Biochemist: The target is a bacterial bleomycin resistance protein, with this sequence: MSDTISHGIRFGRIAPTLSTRDLDRALAFYVGALGFRVAFRNGDPVGFVILRKDDAELHLTLQPRHRASPANVAHLMVDDVDALHALCKAHGLRIVRGVQDKEYGLRAFVFEDPDGNRIDVGQRLDL

The binder is a nanobody, numbered sequentially rather than by an antibody scheme, and starts as: QVQLQESGGGLVQTGGSLRLSCKASGRPLKGGVRAWSRQAPGKQREFVASISRSGSDAYYSGSVKGRFTVSRDNAKETVYLQMNDLKPEDSAVYYCAALDIDITNSPDSPDWYWGRGTQVTVSS

Structure prediction before any mutation:
Amino acid sequence: MSDTISHGIRFGRIAPTLSTRDLDRALAFYVGALGFRVAFRNGDPVGFVILRKDDAELHLTLQPRHRASPANVAHLMVDDVDALHALCKAHGLRIVRGVQDKEYGLRAFVFEDPDGNRIDVGQRLDL
Amino acid sequence: QVQLQESGGGLVQTGGSLRLSCKASGRPLKGGVRAWSRQAPGKQREFVASISRSGSDAYYSGSVKGRFTVSRDNAKETVYLQMNDLKPEDSAVYYCAALDIDITNSPDSPDWYWGRGTQVTVSS
């Protein structure tokens, strides 16, 4: 569609909400290993957090009966796909799709986090 | 007001082992994640290991995986770092940490409480 429709509404970011069966396990990974920080928390005991690292934001919600989706639930852009892939492999996280240069201009892979959430990771190719 | 106290550092030969301990005291934390970092002279502090409250989920930097093991004893409020096959590049001040998600939603509140550190020196 060549026409631009304007409603006077500026959109910002949208962040995925990932479920975890064990919030402390998820935090050991995202905060401990990946270096996210806790930007917000809610509940007593805590059952929801907002995590930020650089330009990335994700939300974690405690769902003790979480069942992982077979679909990708988030897309994460990074500056070094190979480094993140190596970290995931070193910790035995499942690699759903291995590192590959895609025809749409990304170097990409898919991994499952500790709760089985599928994260599609991309790095822009400068070709 | 969480206090963390590391112990077990020292001088060891290449290929040797050390076990670090870190006891937490003060107010209970709502989050249970504990971690280790290290800082060598002239370098940035780097992640070493993290561990979940239950102790069943642990993560390591690539430089220490397979040689170091993090564990915890919740009855003692203590986290451990077993360091095997030590190398000169492991020489650093080792800091333990406790993740605090017990704070208010304030930008001035820290995510981590840190200990004062313990020196590990690995001689060649």

Where does it sit?

Structural biologist: Every structure and outcome here is computed, with nothing measured at the bench. CDR1, CDR2 and the framework cover the target helix around Asp24 to Ala33, reaching over to Ala90 and His91. CDR3 touches that helix and follows the target strand around Val38 to Arg41. Each trial mutates the best design so far and is compared with it.

Biochemist: Is Pro110Val a favourable change?

Structural biologist: Yes, it is predicted to be favourable, and it is carried forward. This CDR3 proline has no lasting contact, whereas valine rests against target Val38 and Arg41 and forms a backbone-to-backbone hydrogen bond with Val38. Proline lacks a backbone NH, so valine plausibly pairs better with the strand. Nearby, binder Asp108 and Ser109 gain packing contacts while Ile103 and Asn105 lose theirs.

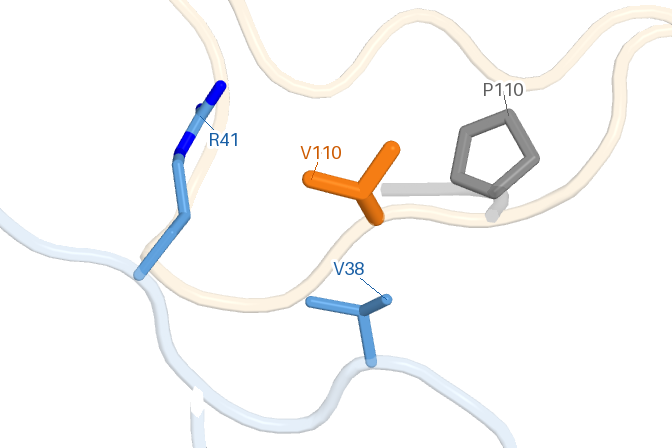
Pro110Val beside target Val38 and Arg41, with the old binder overlaid on the new pose, the old side chain gray, the new orange and target residues blue. Dashes in these pictures mark polar contacts in a single prediction; the text counts only contacts that most of the models share.

Biochemist: What happens to binding with Ser109Glu?

Structural biologist: It is predicted to stay put, so serine remains. This CDR3 position trades contact with target Ala39 for a salt bridge to Arg37. The attraction may only just repay the cost of pulling charges out of water.

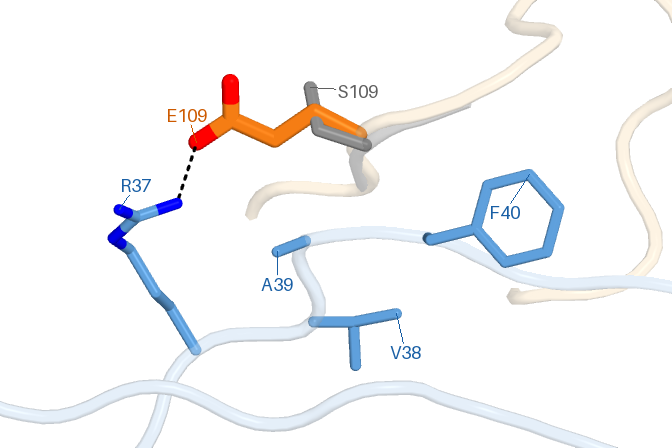
Ser109Glu beside target Arg37 through Phe40.

Biochemist: Would Ser109Leu be a step backward?

Structural biologist: Yes, predicted binding worsens. Where serine sits against target Ala39, leucine only grazes Arg37 through Ala39. Binder Asp108 also loses target Phe40, though binder Ser52 gains target Arg25. Leucine seems to find no hydrophobic pocket here.

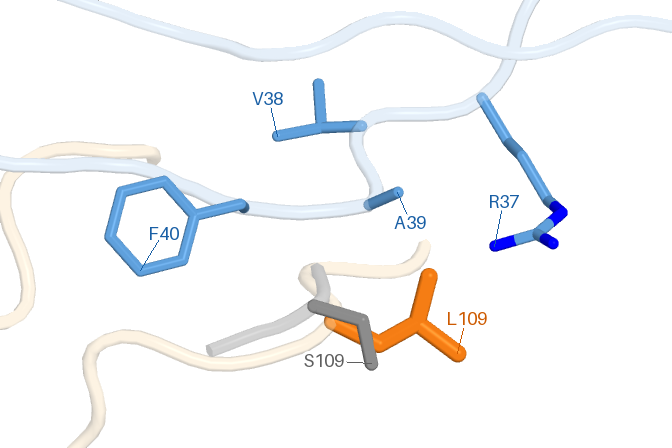
Ser109Leu beside target Arg37 through Phe40.

Biochemist: How do Ile103Leu, Asp108Glu and Ser109Glu together affect complex formation?

Structural biologist: It is predicted to be disfavoured. Glu109 pairs with target Arg37, but CDR3 positions 103 and 108 both lose their backbone hydrogen bonds to target Arg41. Glu108 merely brushes target Phe40, and binder Trp112 leaves target Gly32. A looser hold on the strand may be the cost.

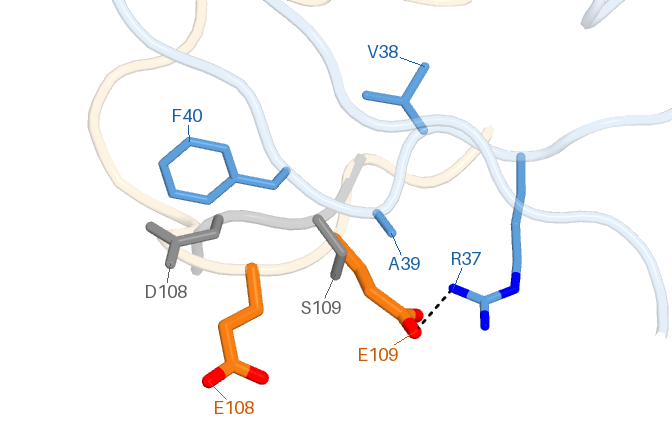
Ser109Glu and Asp108Glu beside target Arg37 through Phe40.

Biochemist: What would you expect from Ser106Pro, Asp108Glu and Ser109Glu?

Structural biologist: Expect weaker binding. CDR3 position 106 hardly reaches target Arg41 either way. The Glu109 salt bridge reappears, and Glu108 again gives up aspartate's contacts with target Phe40 and Arg41. That casts suspicion on Asp108Glu without isolating it.

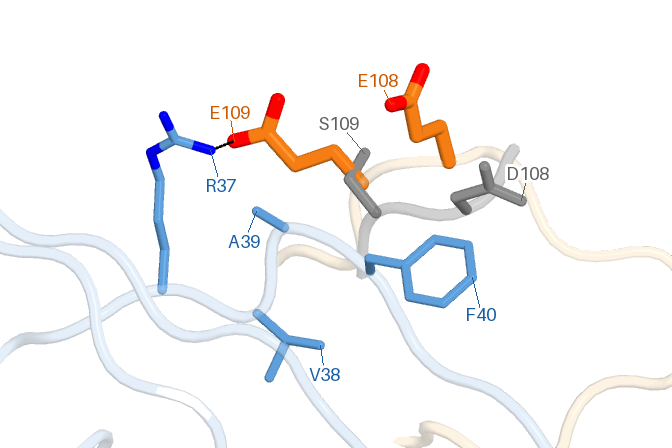
Ser109Glu and Asp108Glu with target Arg37, Val38, Ala39 and Phe40.

Biochemist: Would Ile51Val, Ile101Phe and Ser109Lys strengthen the grip?

Structural biologist: No, the predicted grip is far weaker, with no reliable placement on the target. Beforehand, CDR2's Ile51 only skims target Ala28, while CDR3's Ile101 nestles among target Leu23, Leu27 and Val46. Phenylalanine might crowd that patch and lysine might repel target Arg37, but their effects cannot be separated.

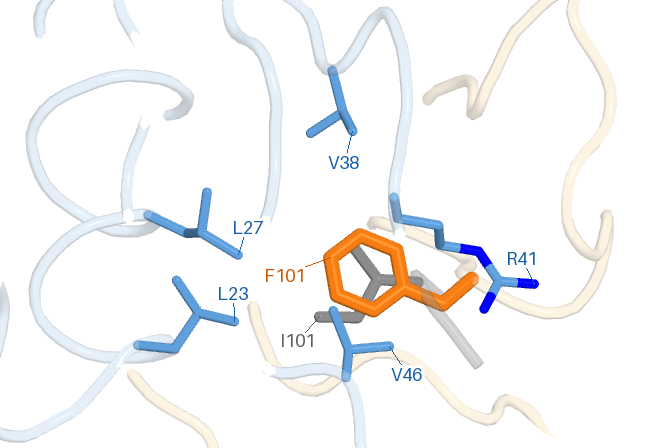
Ile101Phe among target Leu23, Leu27, Val38, Arg41 and Val46.

Biochemist: Is Ile101Tyr a favourable mutation?

Structural biologist: No, it is predicted to be unfavourable. Tyrosine keeps isoleucine's partners and adds a hydrogen bond to target Asp24, while binder Asp102 picks up target Pro45 and Val46. Those gains don't explain the result, though the patch may prefer a compact aliphatic side chain.

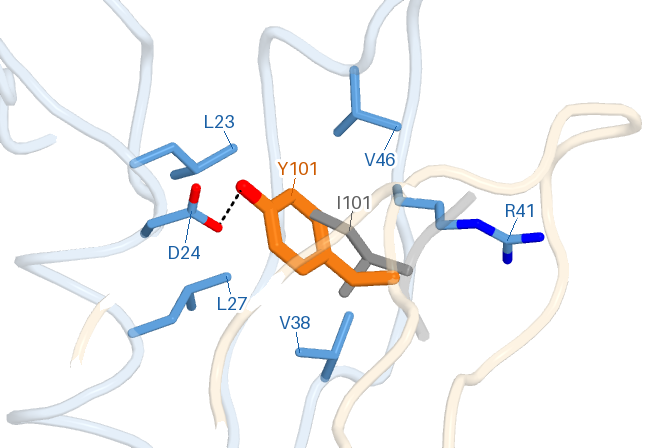
Ile101Tyr among target Leu23, Asp24, Leu27 and Val46.

Biochemist: What happens to binding with Trp112Gln?

Structural biologist: It is predicted to go down. This CDR3 tryptophan lies across target Val31 and Gly32, whereas glutamine makes only glancing contacts. Among other shifts, binder Asp108 and Ser109 lose their packing against the strand. A flexible polar side chain probably cannot replace the broad ring.

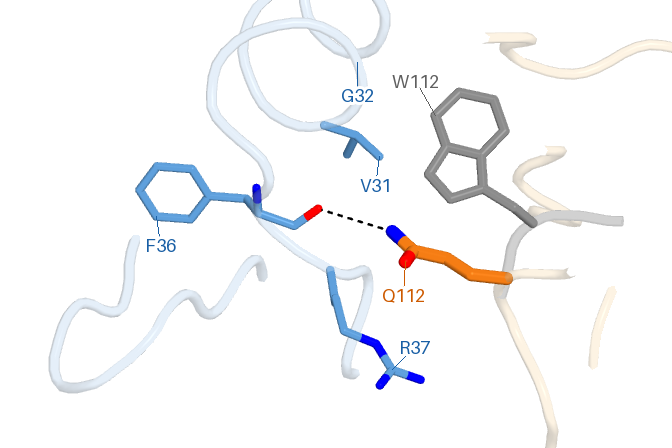
Trp112Gln beside target Val31, Gly32, Phe36 and Arg37.

Biochemist: Would the binder mutations Gly32Leu, Ile103Ser and Asp108Pro be a step backward?

Structural biologist: Yes, predicted binding worsens greatly, and no trustworthy pose emerges. Beforehand, CDR1's Gly32 grazes target Asp24, and the backbones of Ile103 and Asp108 bond to target Arg41. Proline could disrupt that strand pairing, although any of the three may contribute.

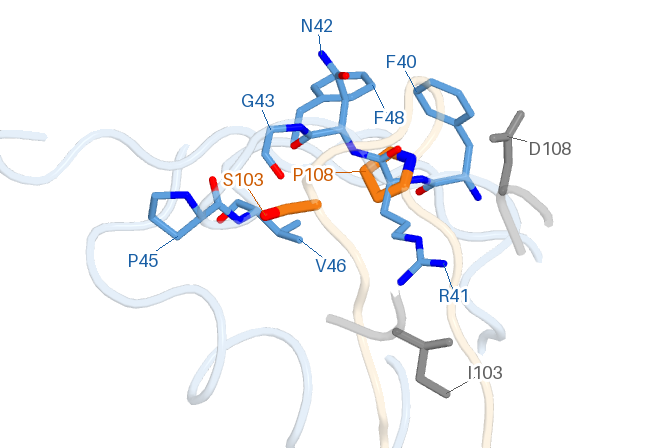
Asp108Pro and Ile103Ser overlaid on the earlier pose, near target Phe40, Arg41 and Val46.

Biochemist: What does Tyr59Lys do to complex formation?

Structural biologist: It is predicted to be strongly disfavoured. Tyr59 in CDR2 touches target Ala28, Phe29, Ala33, His91 and Pro114, and with lysine the binder has no dependable pose. This largely nonpolar surface presumably suits an aromatic ring far better than a charge.

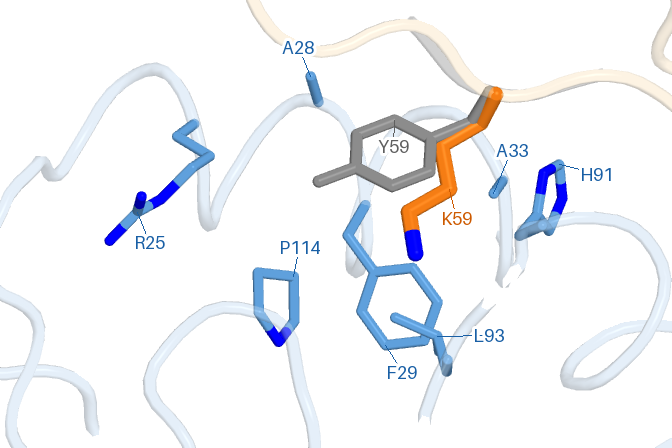
Tyr59Lys overlaid on the earlier pose, near target Ala28, Phe29, Ala33, His91 and Pro114.

Biochemist: What would you expect from Gly31Asn?

Structural biologist: Expect weaker binding. This CDR1 glycine scarcely meets target Asp24, and asparagine holds no steady contact, so the interface offers little explanation.

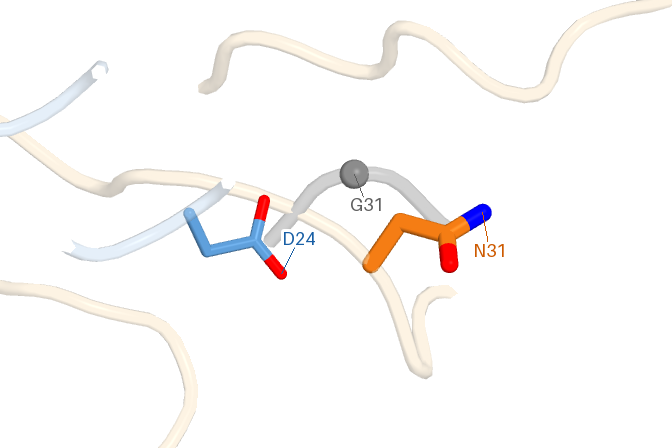
Gly31Asn near target Asp24.

Biochemist: Would Gly31His, Ser50Val and Asp108Trp tighten the grip?

Structural biologist: No, the modelled grip weakens sharply, leaving the pose uncertain. Ser50 in CDR2 hydrogen-bonds to the backbone of target Ala28 and sits against target Gly32. Valine lacks its hydroxyl, and tryptophan might upset Asp108's contacts with target Phe40 and Arg41. No single mutation can be blamed.

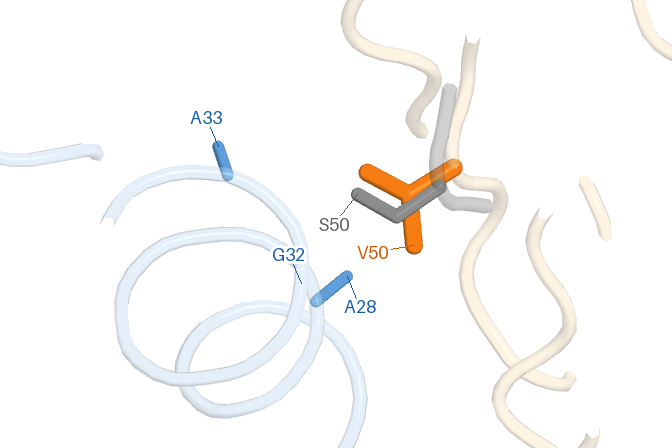
Ser50Val beside target Ala28, Gly32 and Ala33.

Biochemist: Are Gly32Ala, Arg53Ile and Ile101Tyr favourable together in the binder?

Structural biologist: No, they are predicted to be highly unfavourable, with no convincing complex. Beforehand, binder Gly32 brushes target Asp24 and CDR2's Arg53 rests against it. Ile101Tyr is already a setback alone, and removing a positive charge beside that aspartate may add to it.

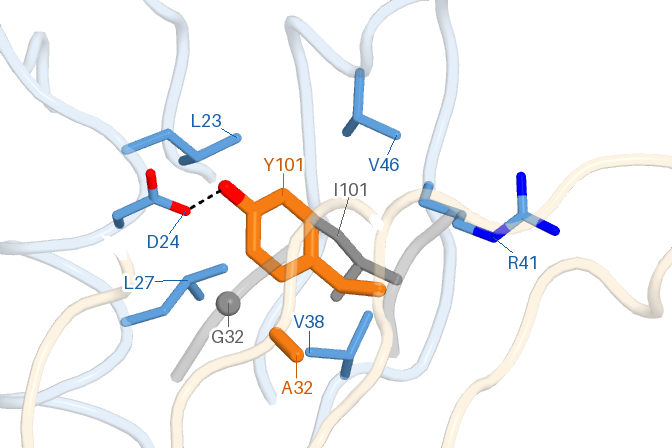
Ile101Tyr and Gly32Ala near target Leu23, Asp24, Leu27 and Val46.

Biochemist: What happens to binding with Arg53Asp, Asp57Trp and Pro107Trp?

Structural biologist: It is predicted to fall. In CDR2, Trp57 replaces a charge repulsion with a hydrogen bond to target Asp22, but Asp53 brings a like charge close to target Asp24. In CDR3, position 107 swaps its backbone bond to target Arg41 for contact with Phe40 and Ile50. Binder Ile101 also loses target Leu27 and Val46. These costs may outweigh new hydrogen bonds between CDR2 and target Asp24.

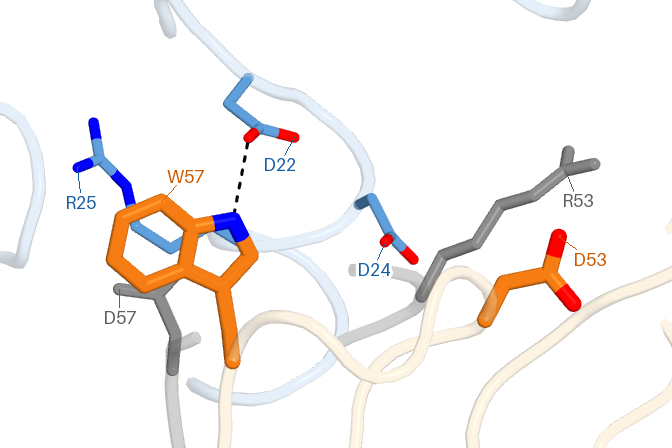
Asp57Trp and Arg53Asp beside target Asp22, Asp24 and Arg25.

Biochemist: Would Gly31Pro, Gly32Asn and Ser109Glu be a step backward for the binder?

Structural biologist: No, they are a large predicted step forward, and all three are kept. Both glycines only graze target Asp24, but Asn32 hydrogen-bonds to it and leans on target Leu27. Pro31 has no lasting contact, though it may stiffen CDR1. Glu109 pairs with target Arg37 while retaining Ala39. Since Ser109Glu alone is neutral, the CDR1 pair probably matters, perhaps in concert with it.

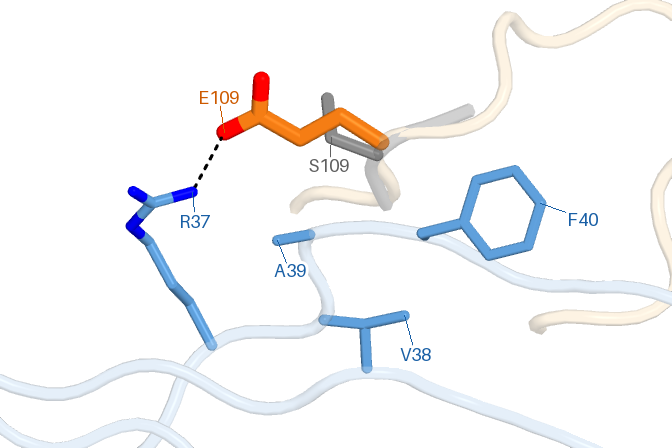
Ser109Glu with target Arg37, Val38, Ala39 and Phe40.

Biochemist: How does Ser50Asn affect complex formation?

Structural biologist: It is predicted to be disfavoured, so serine stays. Asparagine keeps the hydrogen bond to the backbone of target Ala28, adds one to target Gly32 and touches both. The contacts don't account for the decline, though space against the helix may be tight.

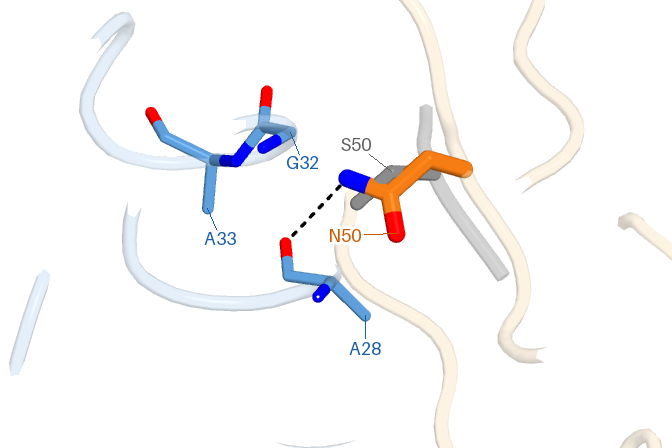
Ser50Asn beside target Ala28, Gly32 and Ala33.

Biochemist: Which design is best overall?

Structural biologist: The one carrying Gly31Pro, Gly32Asn, Ser109Glu and Pro110Val. It is predicted to bind far better than the start, with a confidently modelled interface. Its sequence is: QVQLQESGGGLVQTGGSLRLSCKASGRPLKPNVRAWSRQAPGKQREFVASISRSGSDAYYSGSVKGRFTVSRDNAKETVYLQMNDLKPEDSAVYYCAALDIDITNSPDEVDWYWGRGTQVTVSS

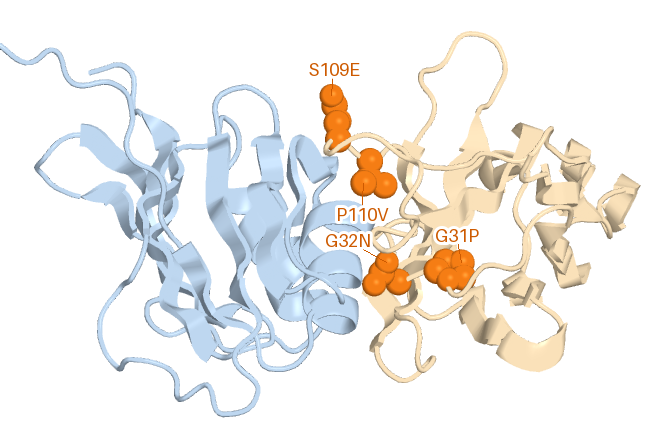
The whole final complex, with the target pale blue, the binder pale orange and side chains that differ from the start as orange spheres.

Biochemist: What does this target want from a binder?

Structural biologist: Along the target helix, the predictions favour aromatic rings at binder positions 59 and 112, aliphatic isoleucine at 101 and a small hydrogen-bonding serine at 50. Near target Asp24, they favour binder Arg53 and the pairing of Pro31 with Asn32.

Along the target strand, they favour a CDR3 whose backbone bonds to target Val38 and Arg41, with valine at 110 and Ile103, Pro107 and Asp108 retained. Binder Glu109 suits target Arg37, but that salt bridge alone brings no predicted gain.

They argue against lysine at 59, glutamine at 112, leucine at 109, asparagine at 31 or 50 and a ring at 101, and more tentatively against replacing Asp108 or placing negative charge beside target Asp24. Extra hydrogen bonds are not enough, as binder Tyr101 and Asn50 show; the predictions seem to favour side chains that also fit the space.